# Designing a nanobody against the Toprim domain of DnaG primase

The target is the Toprim domain of the DNA primase DnaG from Sulfolobus acidocaldarius.

Target sequence: PELIIVEGRADVINLLRYGYKNVIAVEGATGKIPQTLVDLTKQKKAVIAFLDGDHGGDLILKELLSSNIKLDYVARAPT

Starting nanobody, numbered sequentially along its chain: DVQLVESGGGLVQPGGSLRLSCAASGRTFSIAEMGWFRQAPGKEREFIGAIELRKGNTYYALSEYGRFTISRDNSKNTLYLQMNSLRPEDTAVYYCAAGRGGGRFDIENVYYWGQGTLVTVSS

Co-folded model of the target and the binder:
Amino acid sequence: PELIIVEGRADVINLLRYGYKNVIAVEGATGKIPQTLVDLTKQKKAVIAFLDGDHGGDLILKELLSSNIKLDYVARAPT
Amino acid sequence: DVQLVESGGGLVQPGGSLRLSCAASGRTFSIAEMGWFRQAPGKEREFIGAIELRKGNTYYALSEYGRFTISRDNSKNTLYLQMNSLRPEDTAVYYCAAGRGGGRFDIENVYYWGQGTLVTVSS
């Protein structure tokens, strides 16, 4: 089904505890999007970036959009 | 027992802006989200974006992200769609929709539809 990309490991752990299975965090000091993630998104019907509504979320979204990732929806939490 | 009334549609020039409103009347504690869809002539109705009423999370189809913004008036159950940088291909009937949550807001999860408001983008 859907793949959910989130900001960090805490978000992954929380979503896994509530039964979601396809949750991956974007991590790294450089912000580079790994090719394995790019390849995975192309195998999914829908890819959602679920990000905080703050500047940090804006920066992560910019990195995702500048990559070859397949992204279908953007979800933002309020600040 | 929930009614949705759209307003604000009309004729606008390419590059222009338009704000649509959707007034919700009646009451149901089970309405968890509201959103916007559109249908261009000869095409399928398509999702634009939505807001979850309790937490305020917003969701957008990527193609509309950045140009279209969804917001609401806390005191009046009014949903807005701000549309910027309009193009002729944005010409469509725009529908307000309401649902009960439980996943991505799509046509199959809509409980209430408005009657629609026509937006025409043309010189």

All structures and binding effects here are computed rather than measured, so they may be mistaken.

## Variant 1

Do the binder mutations Y59->F, G102->R and D106->Y strengthen or weaken the complex with the target? They are predicted to strengthen it.

In CDR2, F59 keeps the tyrosine's contact with target A75 and, without the hydroxyl, also rests against target F50. In CDR3, Y106 forms a hydrogen bond to target E2, which the like-charged aspartate does not engage. Binder position 102 has no steady contact before or after, and binder R104 loses its hydrogen bond to target Y73. No single mutation can take the credit, and all three are carried forward as the current lead.

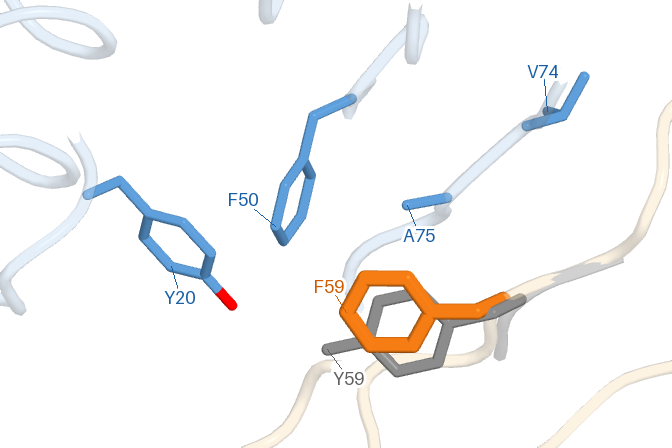
Binder Y59->F is shown beside target Y20, F50, V74 and A75, with the old side chain in gray, the new one in orange and the target's residues in blue. The close-ups each come from a single predicted structure, whose polar contacts are dashed; the discussion ignores those that don't recur across predictions.

## Variant 2

Weaker or stronger: the binder with F59->Y, R104->L and Y106->N? Weaker, by prediction.

Each mutation gives something up. Y59 touches target A75 but no longer F50, L104 cannot make the arginine's salt bridge with target E2, and the shorter N106 drops the hydrogen bond to that same glutamate. A new contact between binder F105 and target Y73 apparently does not make up the difference, and the current lead stays.

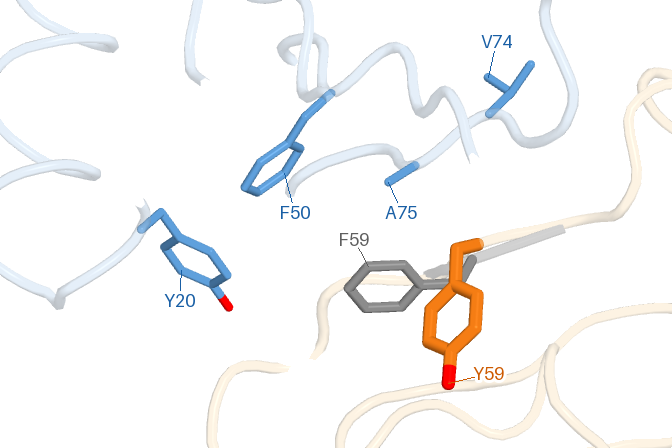
Binder F59->Y is shown with target Y20, F50, V74 and A75.

## Variant 3

Is the variant with K55->S and N57->K worse at binding than the current lead? Yes, it is predicted to be far worse.

In the current lead's CDR2, K55 lies against target Y18 and N57 against target F50. The variant cannot be placed reliably on the target, so its contacts are unknown. Shortening one side chain while lengthening and charging the other may disturb the fit against both rings. Neither mutation is kept.

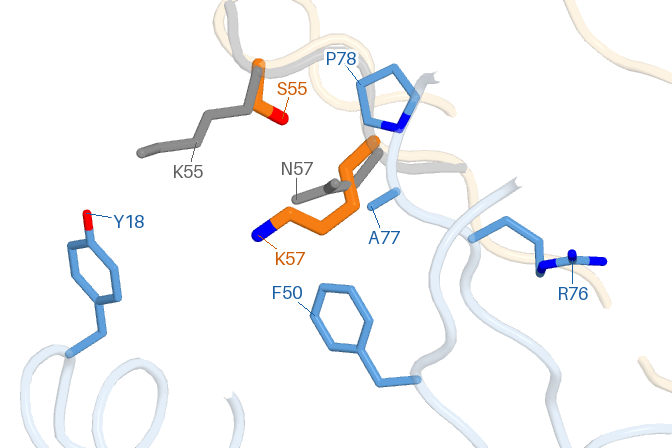
Binder K55->S and N57->K appear with target Y18, F50, R76, A77 and P78.

## Variant 4

Does the E52->M variant bind the target more tightly than the current lead? No; modelled binding is weaker.

Binder E52, in CDR2, only grazes target Y18 and Y20, and methionine finds no lasting contact at all. Binder F59 also trades its contact with target F50 for one with target Y73. This suggests that the glutamate helps position CDR2 despite its light touch, and it stays.

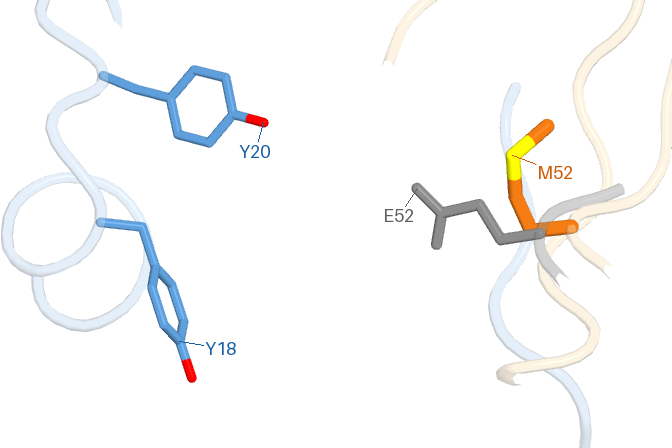
Binder E52->M is drawn near target Y18 and Y20.

## Variant 5

Does R104->L in the binder's CDR3 strengthen or weaken the complex? It strengthens it, according to the prediction.

The arginine's salt bridge and packing with target E2 disappear, and leucine makes no steady contact of its own. The gains come next door: binder F105 settles against target I48 and Y73, and binder Y106 against target A46. Releasing the salt bridge may let the loop bring its aromatic rings onto this largely nonpolar patch. L104 joins the current lead.

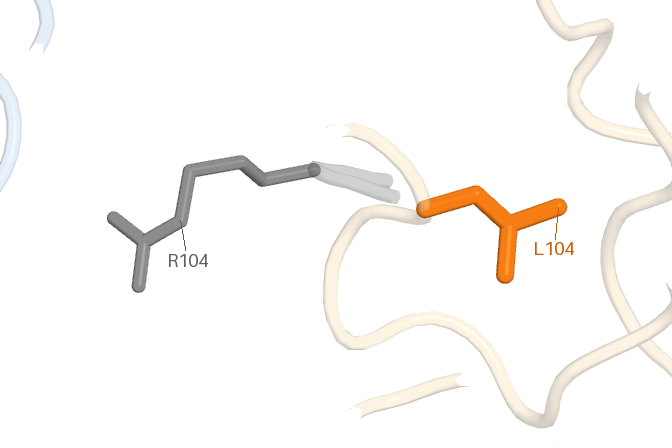
Binder R104->L is shown with the old binder laid onto the new pose and no target residue close enough to draw.

## Variant 6

Weaker or stronger: the binder with N57->G, T58->I and F59->W? Much weaker, as computed.

In the current lead, this CDR2 stretch meets target F50 through N57 and F59, target A75 through F59, and target R76 through a hydrogen bond between its backbone and that of T58. No dependable arrangement emerges for the variant. A flexible glycine and two bulkier side chains could upset this close fit, though their effects cannot be separated. The current lead is unchanged.

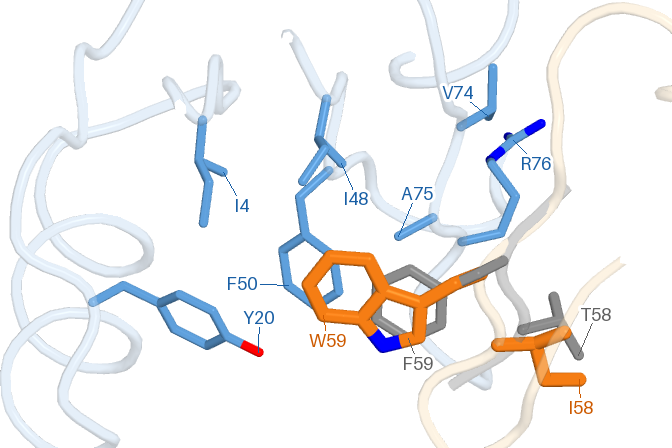
Binder T58->I and F59->W are shown among target residues including I48, F50, A75 and R76.

## Variant 7

Is the variant with E52->I and F59->K worse at binding than the current lead? Yes, far worse in the prediction.

Binder E52 only brushes target Y20, whereas binder F59 sits on target F50 and A75. A lysine charge would probably suit that nonpolar surface poorly. However, the variant's position on the target is too uncertain to show this, and the isoleucine may contribute too. Both mutations are dropped.

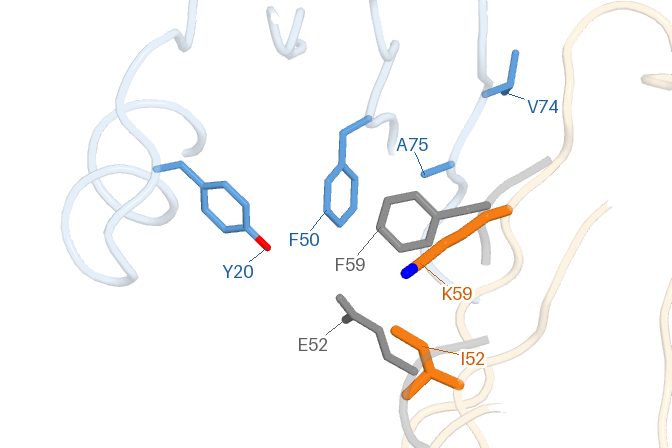
Binder E52->I and F59->K appear with target Y20, F50, V74 and A75.

## Variant 8

Does the Y106->K variant bind more tightly than the current lead? No, predicted binding is essentially unchanged.

The CDR3 tyrosine hydrogen-bonds to target E2 and touches target A46, while lysine forms a salt bridge with E2 instead. Elsewhere, binder K55 loses contact with target Y18. Either way of engaging the glutamate seems acceptable, and the current lead keeps Y106.

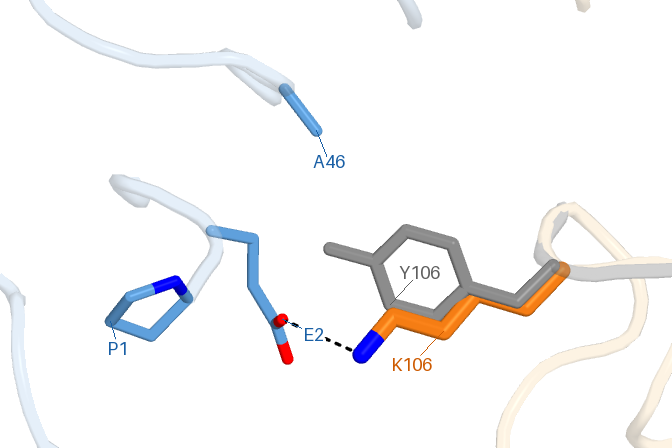
Binder Y106->K is drawn with target P1, E2 and A46.

## Variant 9

Do the binder mutations G56->L, T58->G and F105->W strengthen or weaken the complex? They are expected to weaken it greatly.

In the current lead, G56 skims target R76 and P78, T58 pairs with the backbone of target R76, and F105 rests on target I48 and Y73. The variant yields no trustworthy complex. Moving a glycine within CDR2 could alter its shape, and tryptophan could crowd the CDR3 contact, but both ideas are conjecture. None of the mutations is carried forward.

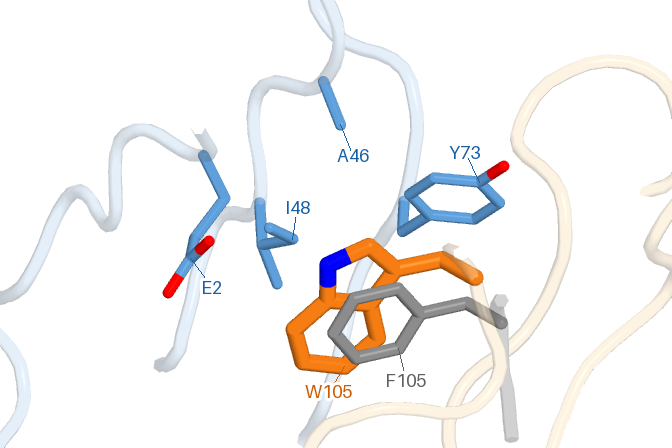
Binder F105->W is shown beside target E2, A46, I48 and Y73.

## Variant 10

Weaker or stronger: the binder with G101->R and F105->L? Stronger, by prediction.

Both mutations lie in CDR3. R101, like the glycine, has no steady target contact, and the smaller L105 keeps target Y73 while letting go of I48. Binder Y106 also leaves target A46. Meanwhile binder R102 now lies against target Y18 and hydrogen-bonds to its backbone. The loop appears to resettle in a way that puts R102 to use, though either mutation could be responsible. Both enter the current lead.

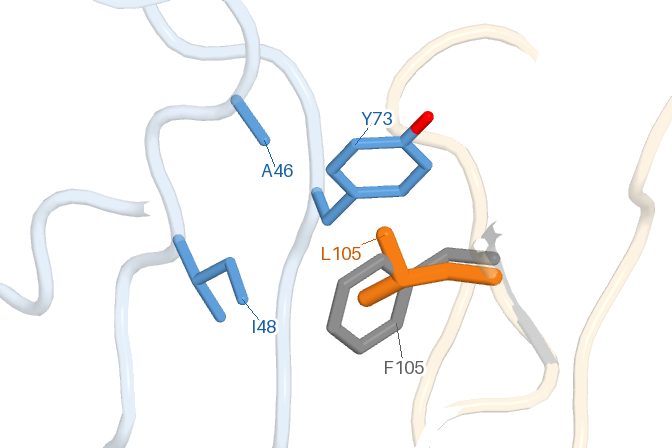
Binder F105->L appears with target A46, I48 and Y73.

## Variant 11

Is the Y106->W variant worse at binding than the current lead? Yes, it is modelled as worse.

Tryptophan leans on target Y73 in place of the tyrosine's hydrogen bond to target E2. Binder E52, which in the current lead touches and hydrogen-bonds to target Y18, loses both interactions. Binder K55 gains a hydrogen bond to target Y18 and binder A61 meets target Y73, but these seem not to repay the losses. Y106 stays.

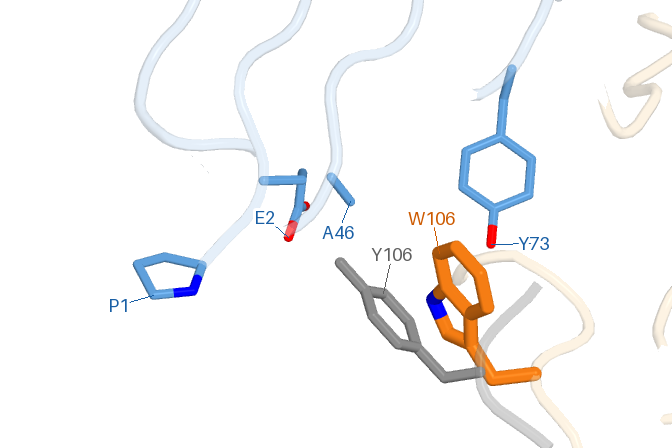
Binder Y106->W is drawn with target P1, E2, A46 and Y73.

## Variant 12

Does the variant with E52->F, G56->I and Y106->F bind more tightly than the current lead? No; computed binding is far weaker.

The phenylalanines lack the polar groups with which binder E52 bonds to target Y18 and binder Y106 to target E2. Isoleucine adds bulk where binder G56 just reaches target R76 and P78. Any of these might matter, but there is no reliable structure of the variant complex to consult. The current lead stands.

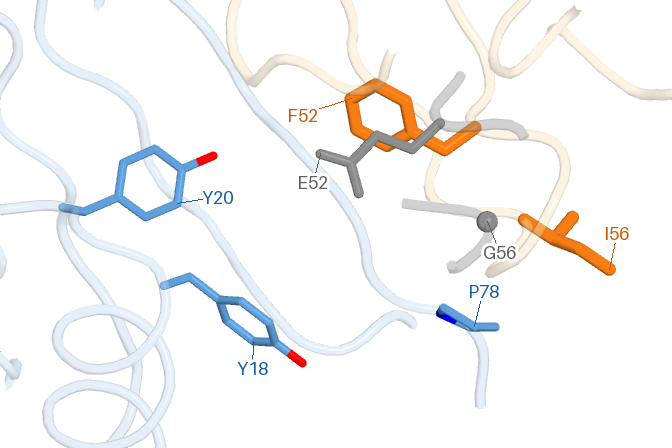
Binder E52->F and G56->I are shown near target Y18, Y20 and P78.

## Variant 13

Do E52->T, N57->E and L105->F in the binder strengthen or weaken the complex? They weaken it in the prediction.

T52 loses the glutamate's hydrogen bond and packing with target Y18. E57 still touches target F50, and F105 regains target I48 alongside Y73. The lost link to target Y18 is a plausible cost, as is a new charge beside a nonpolar ring, and the return to phenylalanine may also play a part. The mutations are set aside.

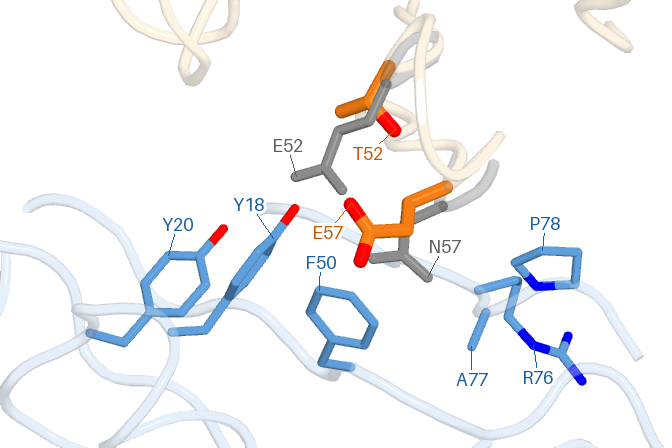
Binder E52->T and N57->E appear among target residues including Y18, Y20, F50 and R76.

## Variant 14

Weaker or stronger: the binder with F29->S? Neither, as far as the prediction can tell.

This CDR1 position makes no steady contact with the target as phenylalanine or as serine, which probably explains why so large a change in size matters so little. The current lead retains F29.

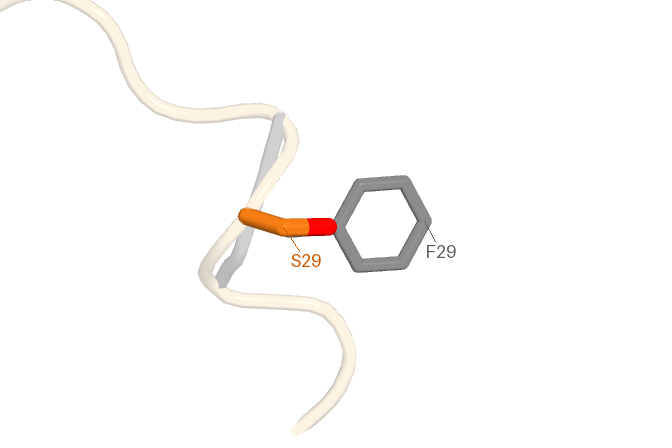
Binder F29->S is shown with no target residue near enough to draw.

## Variant 15

Is the variant with E52->D, N57->F and F59->Y worse at binding than the current lead? Yes, it is expected to be much worse.

F57 reaches target Y18 and Y20 in addition to the asparagine's partner, target F50. But D52, one carbon shorter than glutamate, loses its hold on target Y18, and Y59 keeps target A75 without F50. Extra aromatic contact in one part of CDR2 does not seem to replace what is lost around it. Nothing is carried forward.

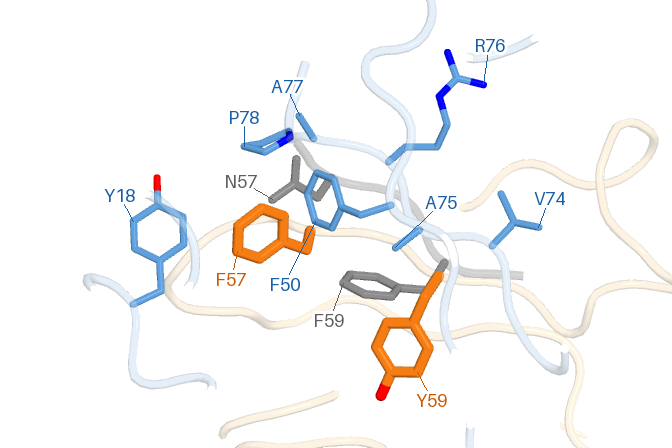
Binder N57->F and F59->Y are drawn with target residues including Y18, F50, A75 and R76.

## Variant 16

Does the variant with K55->S, F59->Y and R102->S bind more tightly than the current lead? No; predicted binding is much weaker.

S55 leaves target Y18 and only brushes target P78. S102 gives up the arginine's packing against target Y18 and Y20 and its hydrogen bond to the Y18 backbone. Binder E52 comes away from target Y18 too, and binder Y59 lacks the contact with target F50. Binder L104 gains a contact with target E2, likely small compensation for such a broad retreat. The current lead remains.

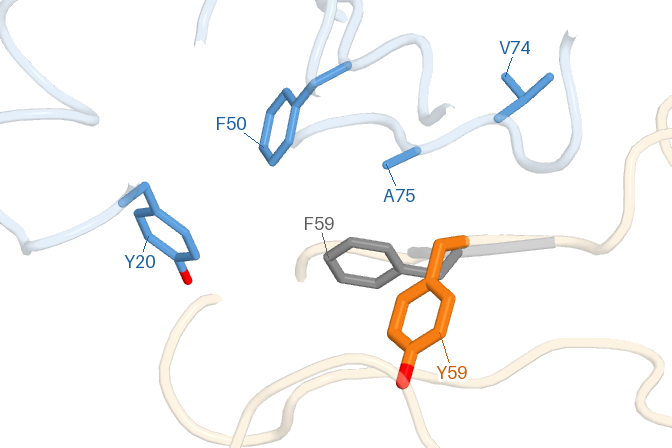
Binder F59->Y appears beside target Y20, F50, V74 and A75.

## Variant 17

Do the binder mutations F59->Y and R102->G strengthen or weaken the complex? They weaken it sharply, as modelled.

G102 retains none of the arginine's contacts with target Y18 and Y20. Again binder Y59 misses target F50, and binder E52 parts from target Y18. Since binder K55 is left in place here, a large predicted loss does not require mutating it. Neither mutation is kept.

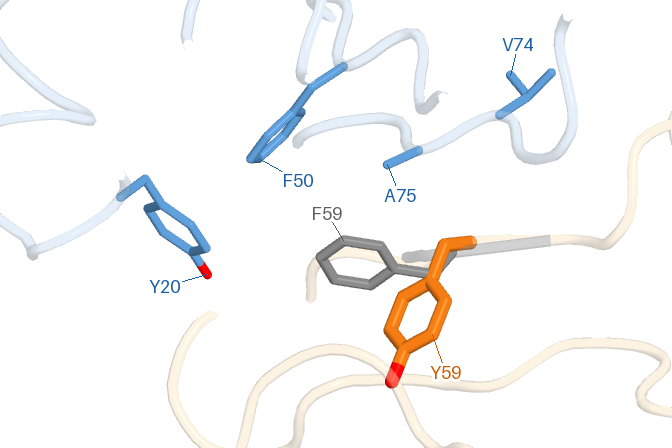
Binder F59->Y is drawn with target Y20, F50, V74 and A75.

## Variant 18

Weaker or stronger: the binder with F59->Y alone? Weaker, according to the prediction.

Tyrosine holds target A75 but loses target F50, and binder E52 loses its hydrogen bond and packing with target Y18. The added hydroxyl probably fits this nonpolar spot poorly and shifts CDR2. The drop is smaller than in variant 17, which differs only by R102->G, so that arginine appears to make a contribution of its own. F59 stays.

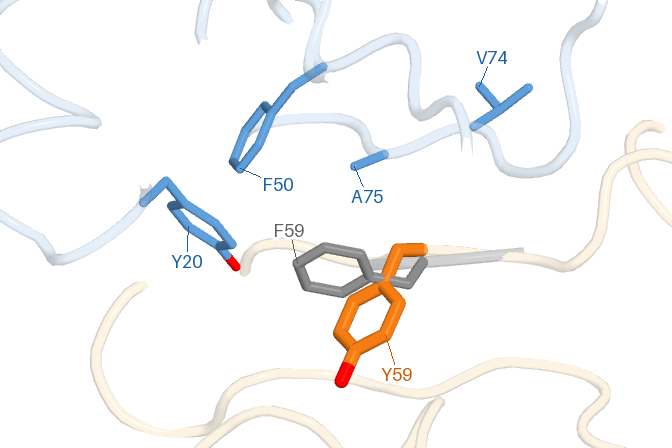
Binder F59->Y is shown next to target Y20, F50, V74 and A75.

## Which design comes out best?

Variant 10 does, with a confidently modelled interface and far better predicted binding than the starting nanobody. It carries Y59->F, G101->R, G102->R, R104->L, F105->L and D106->Y.

Final sequence: DVQLVESGGGLVQPGGSLRLSCAASGRTFSIAEMGWFRQAPGKEREFIGAIELRKGNTFYALSEYGRFTISRDNSKNTLYLQMNSLRPEDTAVYYCAAGRRRGLLYIENVYYWGQGTLVTVSS

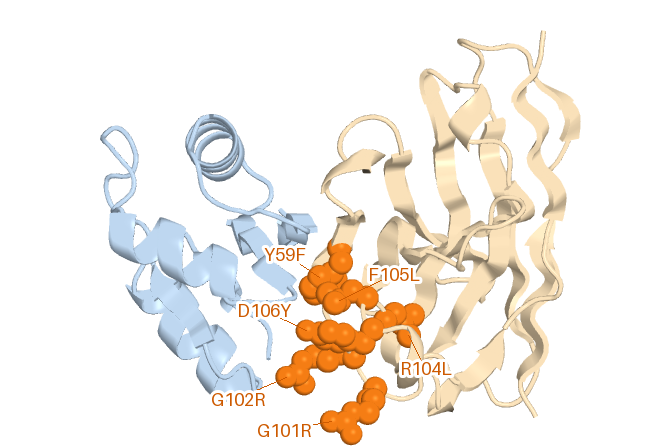
The whole final complex is shown with the target in pale blue, the binder in pale orange and the side chains that differ from the start as orange spheres.

## What does this target want from a binder?

The predictions favor a binder that pairs backbone to backbone along the target's D72 to R76 stretch: binder T58 with target R76, binder Y60 with target V74, and binder L62 with target D72. The binder's framework side chains surround this pairing, with F47 on target Y73, L62 on target L65 and L71, and Y65 on target L61 and V74 while hydrogen-bonding to target R76. These framework positions are never mutated, so their preferences are untested.

In CDR2, the predictions favor phenylalanine at 59, a plain nonpolar ring for target F50 and A75, and glutamate at 52, long and polar enough to bond to target Y18. Single mutations support both choices. Binder K55, G56, N57 and T58 look best left alone, although they are only ever changed in combinations.

In CDR3, the predictions favor arginine at 102 against target Y18 and Y20, and a side chain at 106 that bonds to target E2, with tyrosine and lysine comparable. Leucine is preferred to arginine at 104, even at the price of a salt bridge. Leucine at 105 covers target Y73, though its benefit cannot be separated from that of binder R101.

The changes to avoid, by these predictions, are adding a hydroxyl at binder 59, putting tryptophan at binder 106, and stripping away the contacts around target Y18.